Student: The target is a bacterial cupin, with this sequence: MPEIRKVALDEVVANRRRGGDIRVLLSPKTVGSTSGFFGVLTLEPGEYVSEHYHPYSEEFLYVVSGRITARLNGDQYLDVVAGEGVMVPRDVRHRVTNPGTGPAVVTFCLTPLAPRPDLGHVDTEELPAPAEAQVDVGAAR

The starting nanobody is: DVQLQESGGGLVQAGGSLRLSCAASGSSLSSYLAGWWRQAPGKEREFVARIDYSGNTFLADSVKGRFTISIDSAENTLALQMNRLKPEDTAVYYCFAREARYYWGQGTQVTVSS

Predicted starting complex, target first:
Amino acid sequence: MPEIRKVALDEVVANRRRGGDIRVLLSPKTVGSTSGFFGVLTLEPGEYVSEHYHPYSEEFLYVVSGRITARLNGDQYLDVVAGEGVMVPRDVRHRVTNPGTGPAVVTFCLTPLAPRPDLGHVDTEELPAPAEAQVDVGAAR
Amino acid sequence: DVQLQESGGGLVQAGGSLRLSCAASGSSLSSYLAGWWRQAPGKEREFVARIDYSGNTFLADSVKGRFTISIDSAENTLALQMNRLKPEDTAVYYCFAREARYYWGQGTQVTVSS
């Protein structure tokens, strides 16, 4: 029986390059997953995640607390509040903002995995924190 | 882990100023998103101001132009300069630091009399 491990937020390094605080808890790198990765986004009031899209993966989002606004393909806006989920299809550009007055906590899952971690995201605006450390999810075997 | 201790609260007349200080120990504040929240009687805790990892500041609309947030890295302290205070600013002010999780101070009372 394979050992099943849990991963806490403070055990992983935040990816801040696209904005906010993005932590991938469950991934090929952390738990040997082969089908996708799962993490938590925290956005303080007024923070955002810069626009990008995923050419290989669908992204499933669930808002645990607070609220976000997703801008889709540059011109559609969707408000998502605590208790709601959204699936972002492949190739849909999305930019996520916390317009609220408290933190937004969002879980996310991307599946299937891109062939390599560096192919998983395509940025379509300037990164807000390009000097921050690059953190990848690892590759399936 | 970081421990946070606020000071500088008190009673001030409307239009006056106060400077809150937050002393940090256990870790450098430069490793955290740091800032201030406040809670007025009977209300939810609300965001006031923060400094991010790059030193950029962000203030709530209700205090923009009146409050300034700063870090003194040598003293490992966070400060909130509050000018042109209004009775609506009356609240307990909490210092926070965040990396994966939030760390909070115990709060310091600010009371603005009309």

Tutor: All structures and binding effects here are computed estimates, untested by experiment.

Student: Numbering each chain sequentially, does the nanobody candidate with R50K and Y102H weaken or strengthen the association?

Tutor: It is predicted to weaken it greatly, so the starting design stays as the template, our best design so far. Binder R50 lies against target E44 and hydrogen-bonds to the backbone of target P45, while binder Y102 hydrogen-bonds to E44 and touches target P103. The candidate has no reliable pose. The shorter side chains may miss these partners, but neither edit can be blamed alone.

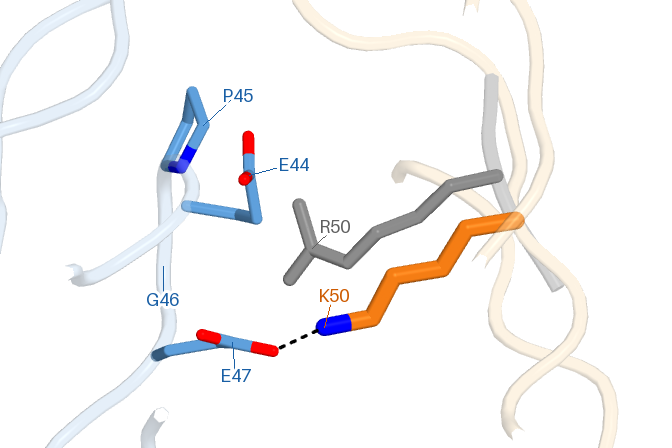
R50K near target E44, P45, G46 and E47, with the old side chain gray, the new one orange and target residues blue. Throughout, dashed lines are the polar contacts of just the one model drawn; a bond that most other predictions lack is treated as absent in the text.

Student: I'm considering ordering R98L with A100S. Does it bind better or worse than the template?

Tutor: Far worse, by prediction. In the binder's CDR3 loop, R98 forms salt bridges with target D21 and E44 and a hydrogen bond with target T42, while A100 rests on target L9 and D10. Leucine cannot supply those polar interactions, which may be why no convincing complex emerges.

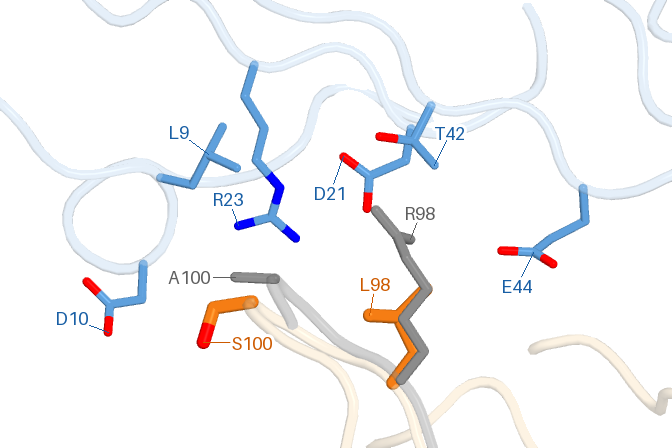
R98L and A100S laid onto the earlier pose, near target L9, D10, D21, T42 and E44.

Student: What is the impact of R98Q alone on binding strength?

Tutor: Predicted strength falls sharply, and the binder's placement becomes uncertain. Glutamine can still hydrogen-bond, but it is shorter and neutral. That suggests target D21 and E44 call for arginine's charge, its reach, or both.

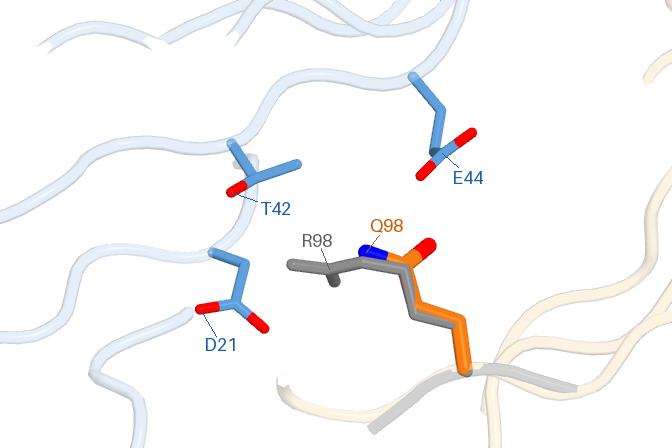
R98Q laid onto the earlier pose, beside target D21, T42 and E44.

Student: What affinity change is expected for A100L?

Tutor: A large decrease is expected. The binder's small alanine fits against target L9 and D10, whereas leucine yields no dependable pose. Its branched side chain may crowd that spot, though there are no new contacts to confirm this.

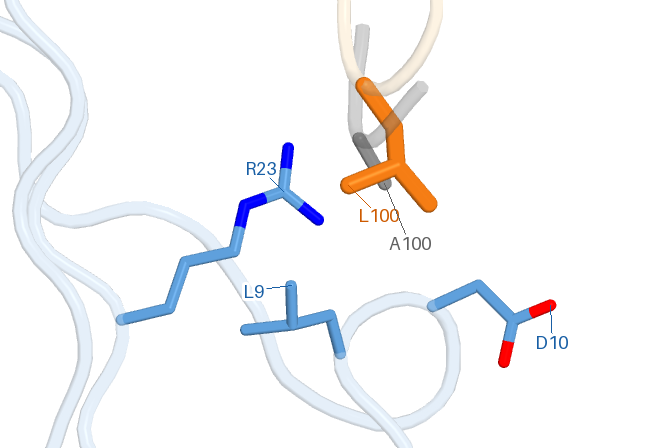
A100L with target L9, D10 and R23.

Student: Does R98S weaken or strengthen the association?

Tutor: It greatly weakens the modeled association, leaving no trustworthy arrangement. Serine is uncharged and probably too short to replace arginine's links to target D21, T42 and E44. As with glutamine, polarity alone seems insufficient.

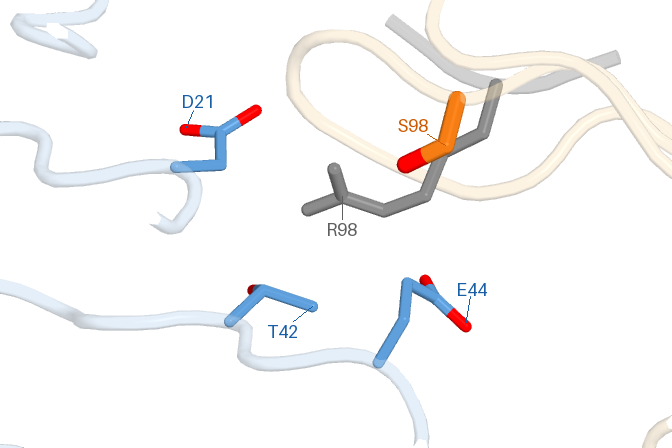
R98S with target D21, T42 and E44.

Student: Would a candidate carrying F58D and R98K bind better or worse?

Tutor: Worse; predicted binding drops, and the pose is unresolved. Lysine keeps the charge but lacks arginine's broad hydrogen-bonding group. In CDR2, aspartate removes the ring that binder F58 lays over target P45 and G46. Either edit could be responsible.

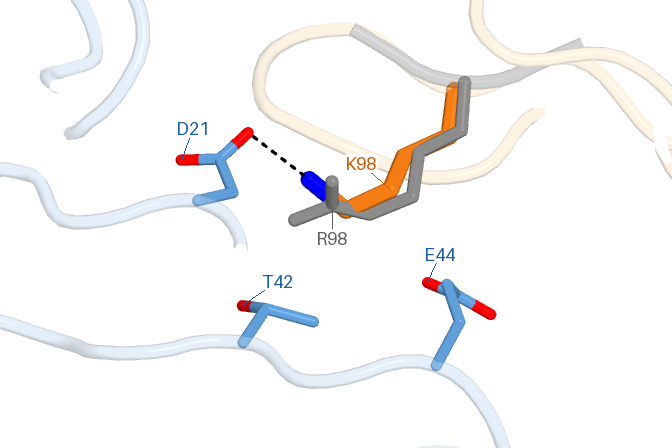
R98K beside target D21, T42 and E44.

Student: Identify the impact of R50H with E99Y on binding strength.

Tutor: Computed strength decreases steeply, with no clear docking position. Binder E99 forms salt bridges with target R16 and R23, which neutral tyrosine cannot preserve. Histidine may also miss the backbone of target P45, but the two effects cannot be separated.

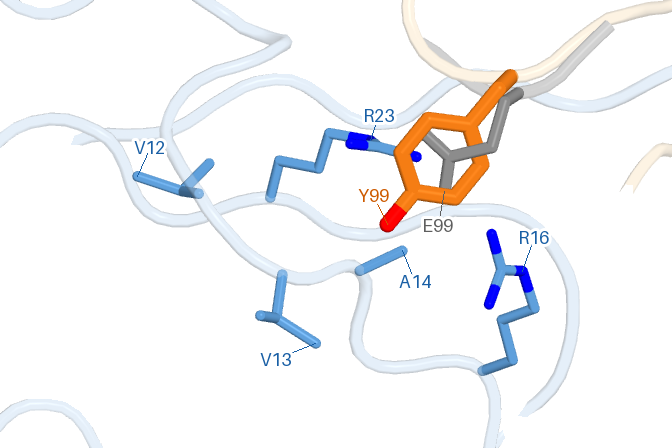
E99Y laid onto the earlier pose, near target V12, V13, A14, R16 and R23.

Student: How is affinity expected to change with R98Y and A100F?

Tutor: It is expected to fall a long way. Tyrosine removes the charge facing target D21 and E44, and phenylalanine adds bulk where alanine meets target L9 and D10. No credible pose results, consistent with the earlier single edits at both positions.

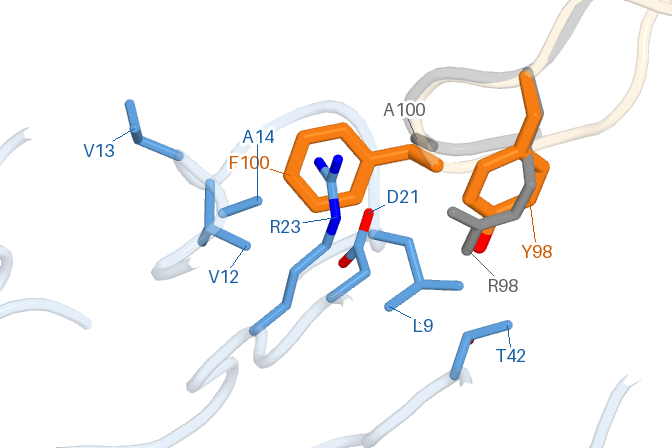
R98Y and A100F laid onto the earlier pose, near target L9, D21, R23 and T42.

Student: Does Y102R weaken or strengthen the association?

Tutor: It strengthens the predicted association, and this candidate becomes the template. Tyrosine's hydrogen bond to target E44 gives way to a salt bridge, while contact with target P103 persists. Elsewhere, binder R50 gains contact with target E47, and binder F58 loses its contact with target P45. The likely benefit is a positive partner for E44, on a side chain long enough to keep touching the proline.

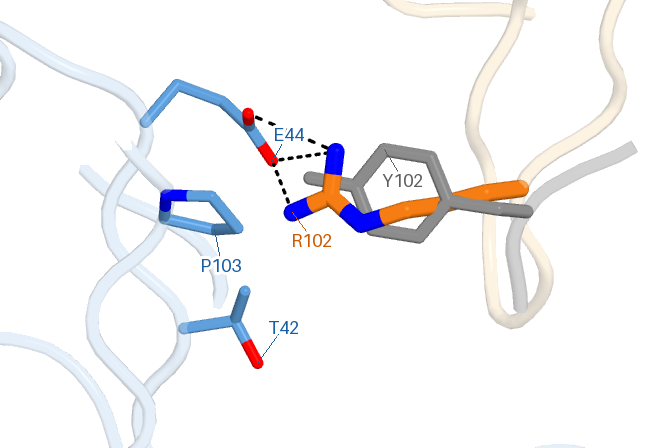
Y102R with target T42, E44 and P103.

Student: I'm deciding whether to order A100Y on this template. Better or worse?

Tutor: Worse; modeled binding drops. Alanine now touches target D10, and tyrosine extends that to target L9 and R23. However, binder R98 trades its salt bridge with target D21 for one with E47, and binder Y53 loses its hydrogen bond to target R16. The larger ring seems to gain local contact at the cost of disturbing other residues.

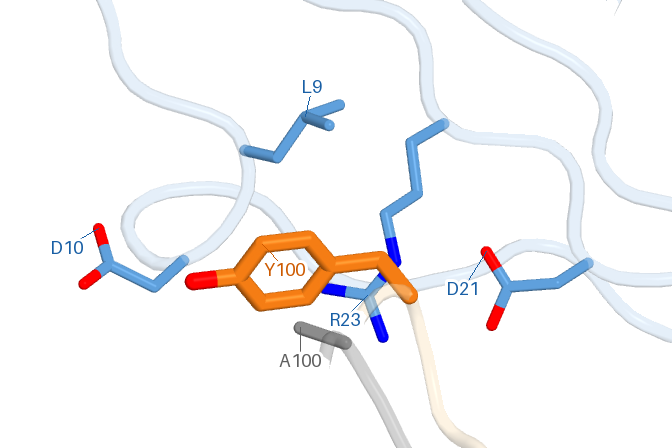
A100Y among target L9, D10, D21 and R23.

Student: What does E99W do to binding strength?

Tutor: It lowers predicted strength severely. Tryptophan cannot make glutamate's salt bridges to target R16 and R23, and the binder can no longer be placed reliably. Lost charge and added bulk are both possible causes.

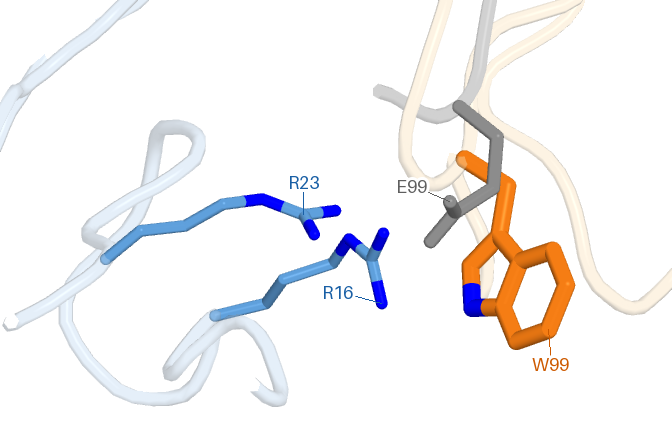
E99W beside target R16 and R23.

Student: What is the expected affinity change for E99G with A100P?

Tutor: A predicted increase, so both edits enter the template. Glycine gives up the salt bridges and only grazes target D21 and R23, while proline keeps contact with target D10 and adds R23. Binder S31 gains a backbone hydrogen bond to target R16, and binder Y53 and F96 reach target E132 and E44, respectively. Meanwhile, Y53 loses its hydrogen bond to R16, and binder R98 its salt bridge to D21.

So the charge at binder position 99 is dispensable here, and bulk may be tryptophan's problem. Flexible glycine beside rigid proline may favor a useful loop shape, but the credit belongs to the pair.

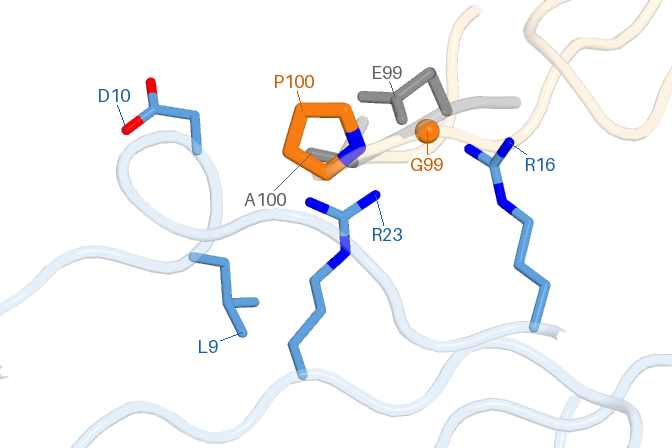
E99G and A100P with target L9, D10, R16 and R23.

Student: Is the association weaker or stronger with R50Y?

Tutor: Much weaker, according to the prediction. Like arginine, tyrosine touches target E44 and hydrogen-bonds to the backbone of target P45, and it adds a hydrogen bond to target E47. Binder Y53 loses contact with target E132. These modest shifts do not explain so large a drop.

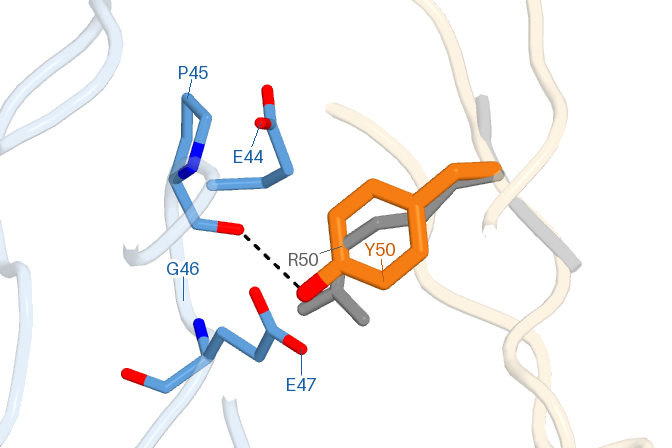
R50Y alongside target E44, P45, G46 and E47.

Student: If I order R98W, should I expect better or worse binding?

Tutor: Expect far worse. In this template, binder R98 forms salt bridges with target E44 and E47 and hydrogen-bonds to the backbone of target T42. Tryptophan is large but uncharged, and gives no settled pose, so size alone apparently cannot replace arginine.

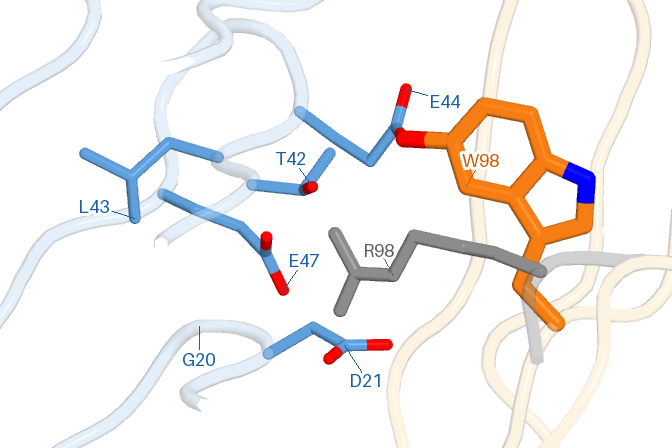
R98W near target D21, T42, E44 and E47.

Student: Identify the impact of R98H with G99W.

Tutor: Modeled binding strength decreases greatly, and the geometry of the complex is uncertain. Mostly neutral histidine is probably a poor partner for target E44 and E47. Tryptophan also puts a large ring where glycine just brushes target D21 and R23, so both edits may contribute.

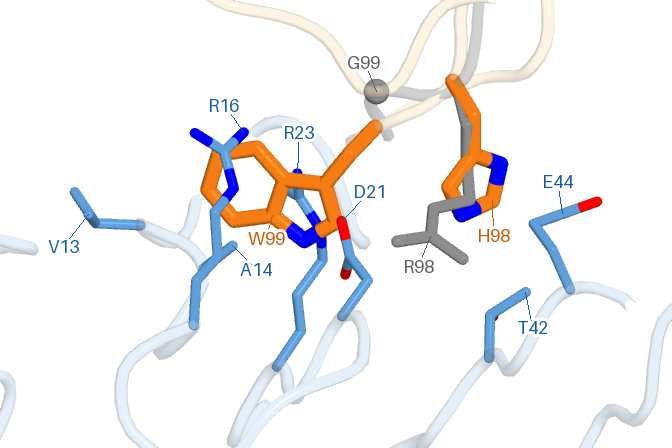
R98H and G99W laid onto the earlier pose, near target R16, D21, R23, T42 and E44.

Student: What affinity change should N56H with R98D bring?

Tutor: A large predicted decrease, without a reliable pose. Aspartate puts a negative charge where arginine pairs with target E44 and E47, making repulsion plausible. Binder N56 only skims target P128, though its edit cannot be ruled out as a contributor.

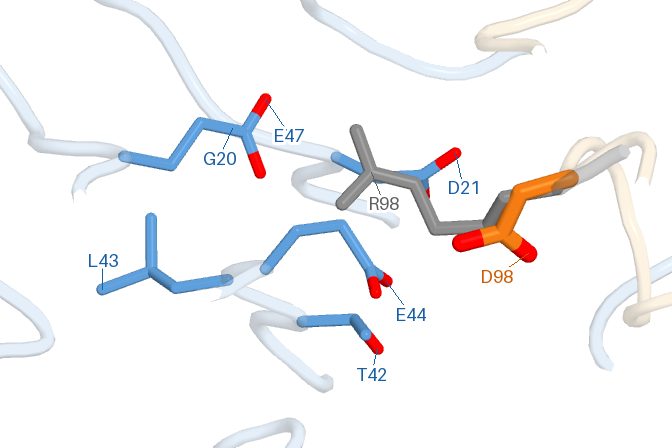
R98D laid onto the earlier pose, among target D21, T42, E44 and E47.

Student: Do P100A and R102Y together weaken or strengthen the association?

Tutor: They weaken the computed association greatly. Alanine keeps contact with target D10 but loses R23. Tyrosine touches target T42, E44 and P103, but offers E44 a hydrogen bond in place of a salt bridge. Binder R98 also loses its bridge to E44, and binder S31 its bond to target R16. Both edits restore starting residues, suggesting that G99 alone cannot sustain the gains.

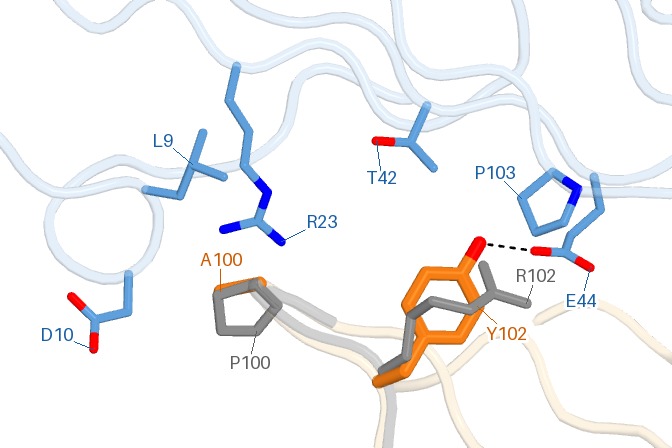
P100A and R102Y with target D10, R23, T42, E44 and P103.

Student: I'm weighing an order for R50N with D52L. Does it bind better or worse than the template?

Tutor: Better; predicted binding improves, and both edits are kept. Asparagine preserves the hydrogen bond to the backbone of target P45, while giving up arginine's contacts with target E44 and E47. Binder D52 has no steady partner, whereas leucine lies across target G46, E47 and Y48. Binder L33 and F47 gain contact with target E47 and T101, respectively, while binder S31 and Y53 leave target R16.

Replacing an acid with a hydrophobic side chain beside a target glutamate plausibly helps, although neither edit is tested alone.

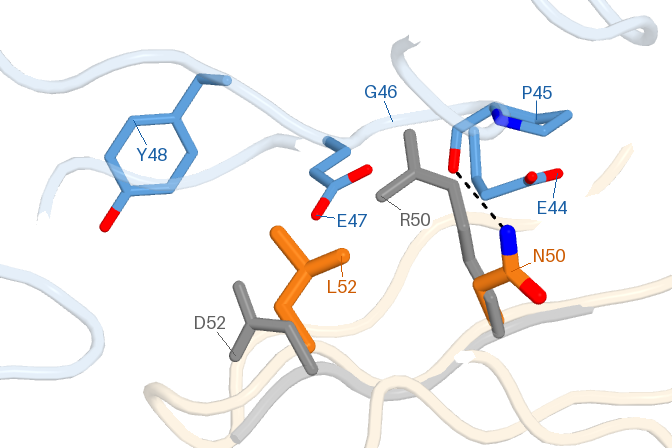
R50N and D52L, with the old binder laid onto the new pose, near target E44, P45, G46, E47 and Y48.

Student: Which design is best overall?

Tutor: The one carrying R50N, D52L, E99G, A100P and Y102R. It has a confidently modeled interface and is predicted to bind far better than the start.

Its sequence is: DVQLQESGGGLVQAGGSLRLSCAASGSSLSSYLAGWWRQAPGKEREFVANILYSGNTFLADSVKGRFTISIDSAENTLALQMNRLKPEDTAVYYCFARGPRRYWGQGTQVTVSS

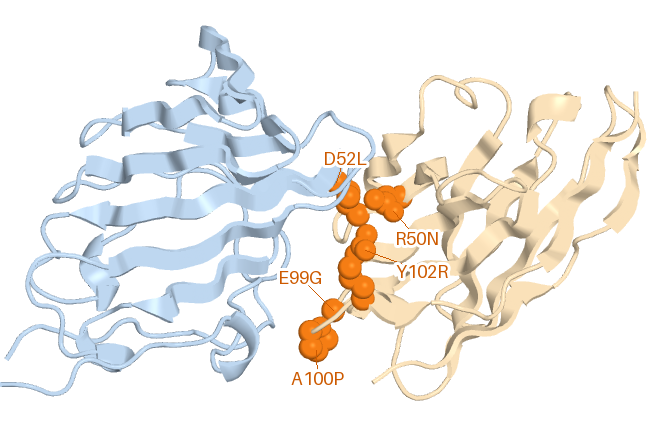
The whole final complex, with the target pale blue, the binder pale orange and side chains that differ from the start as orange spheres.

Student: What does this target want from a binder?

Tutor: The predictions favor arginines at binder positions 98 and 102, both pairing with target E44, and R98 also with target E47. Around them, the favored design uses hydrophobic side chains: binder L33 and F96 against target E44, binder W37, F47 and F58 around target P45, and binder L52 across target G46 to Y48. Alongside L52, binder N50 supplies a hydrogen bond to the backbone of P45. Near target R23, the predictions prefer glycine and proline together at binder positions 99 and 100.

They disfavor replacing R98, putting aromatic rings at binder position 99, or putting leucine or aromatics at 100. Tyrosine at binder position 50 is also one to avoid, even though it keeps the hydrogen bond to the target's backbone.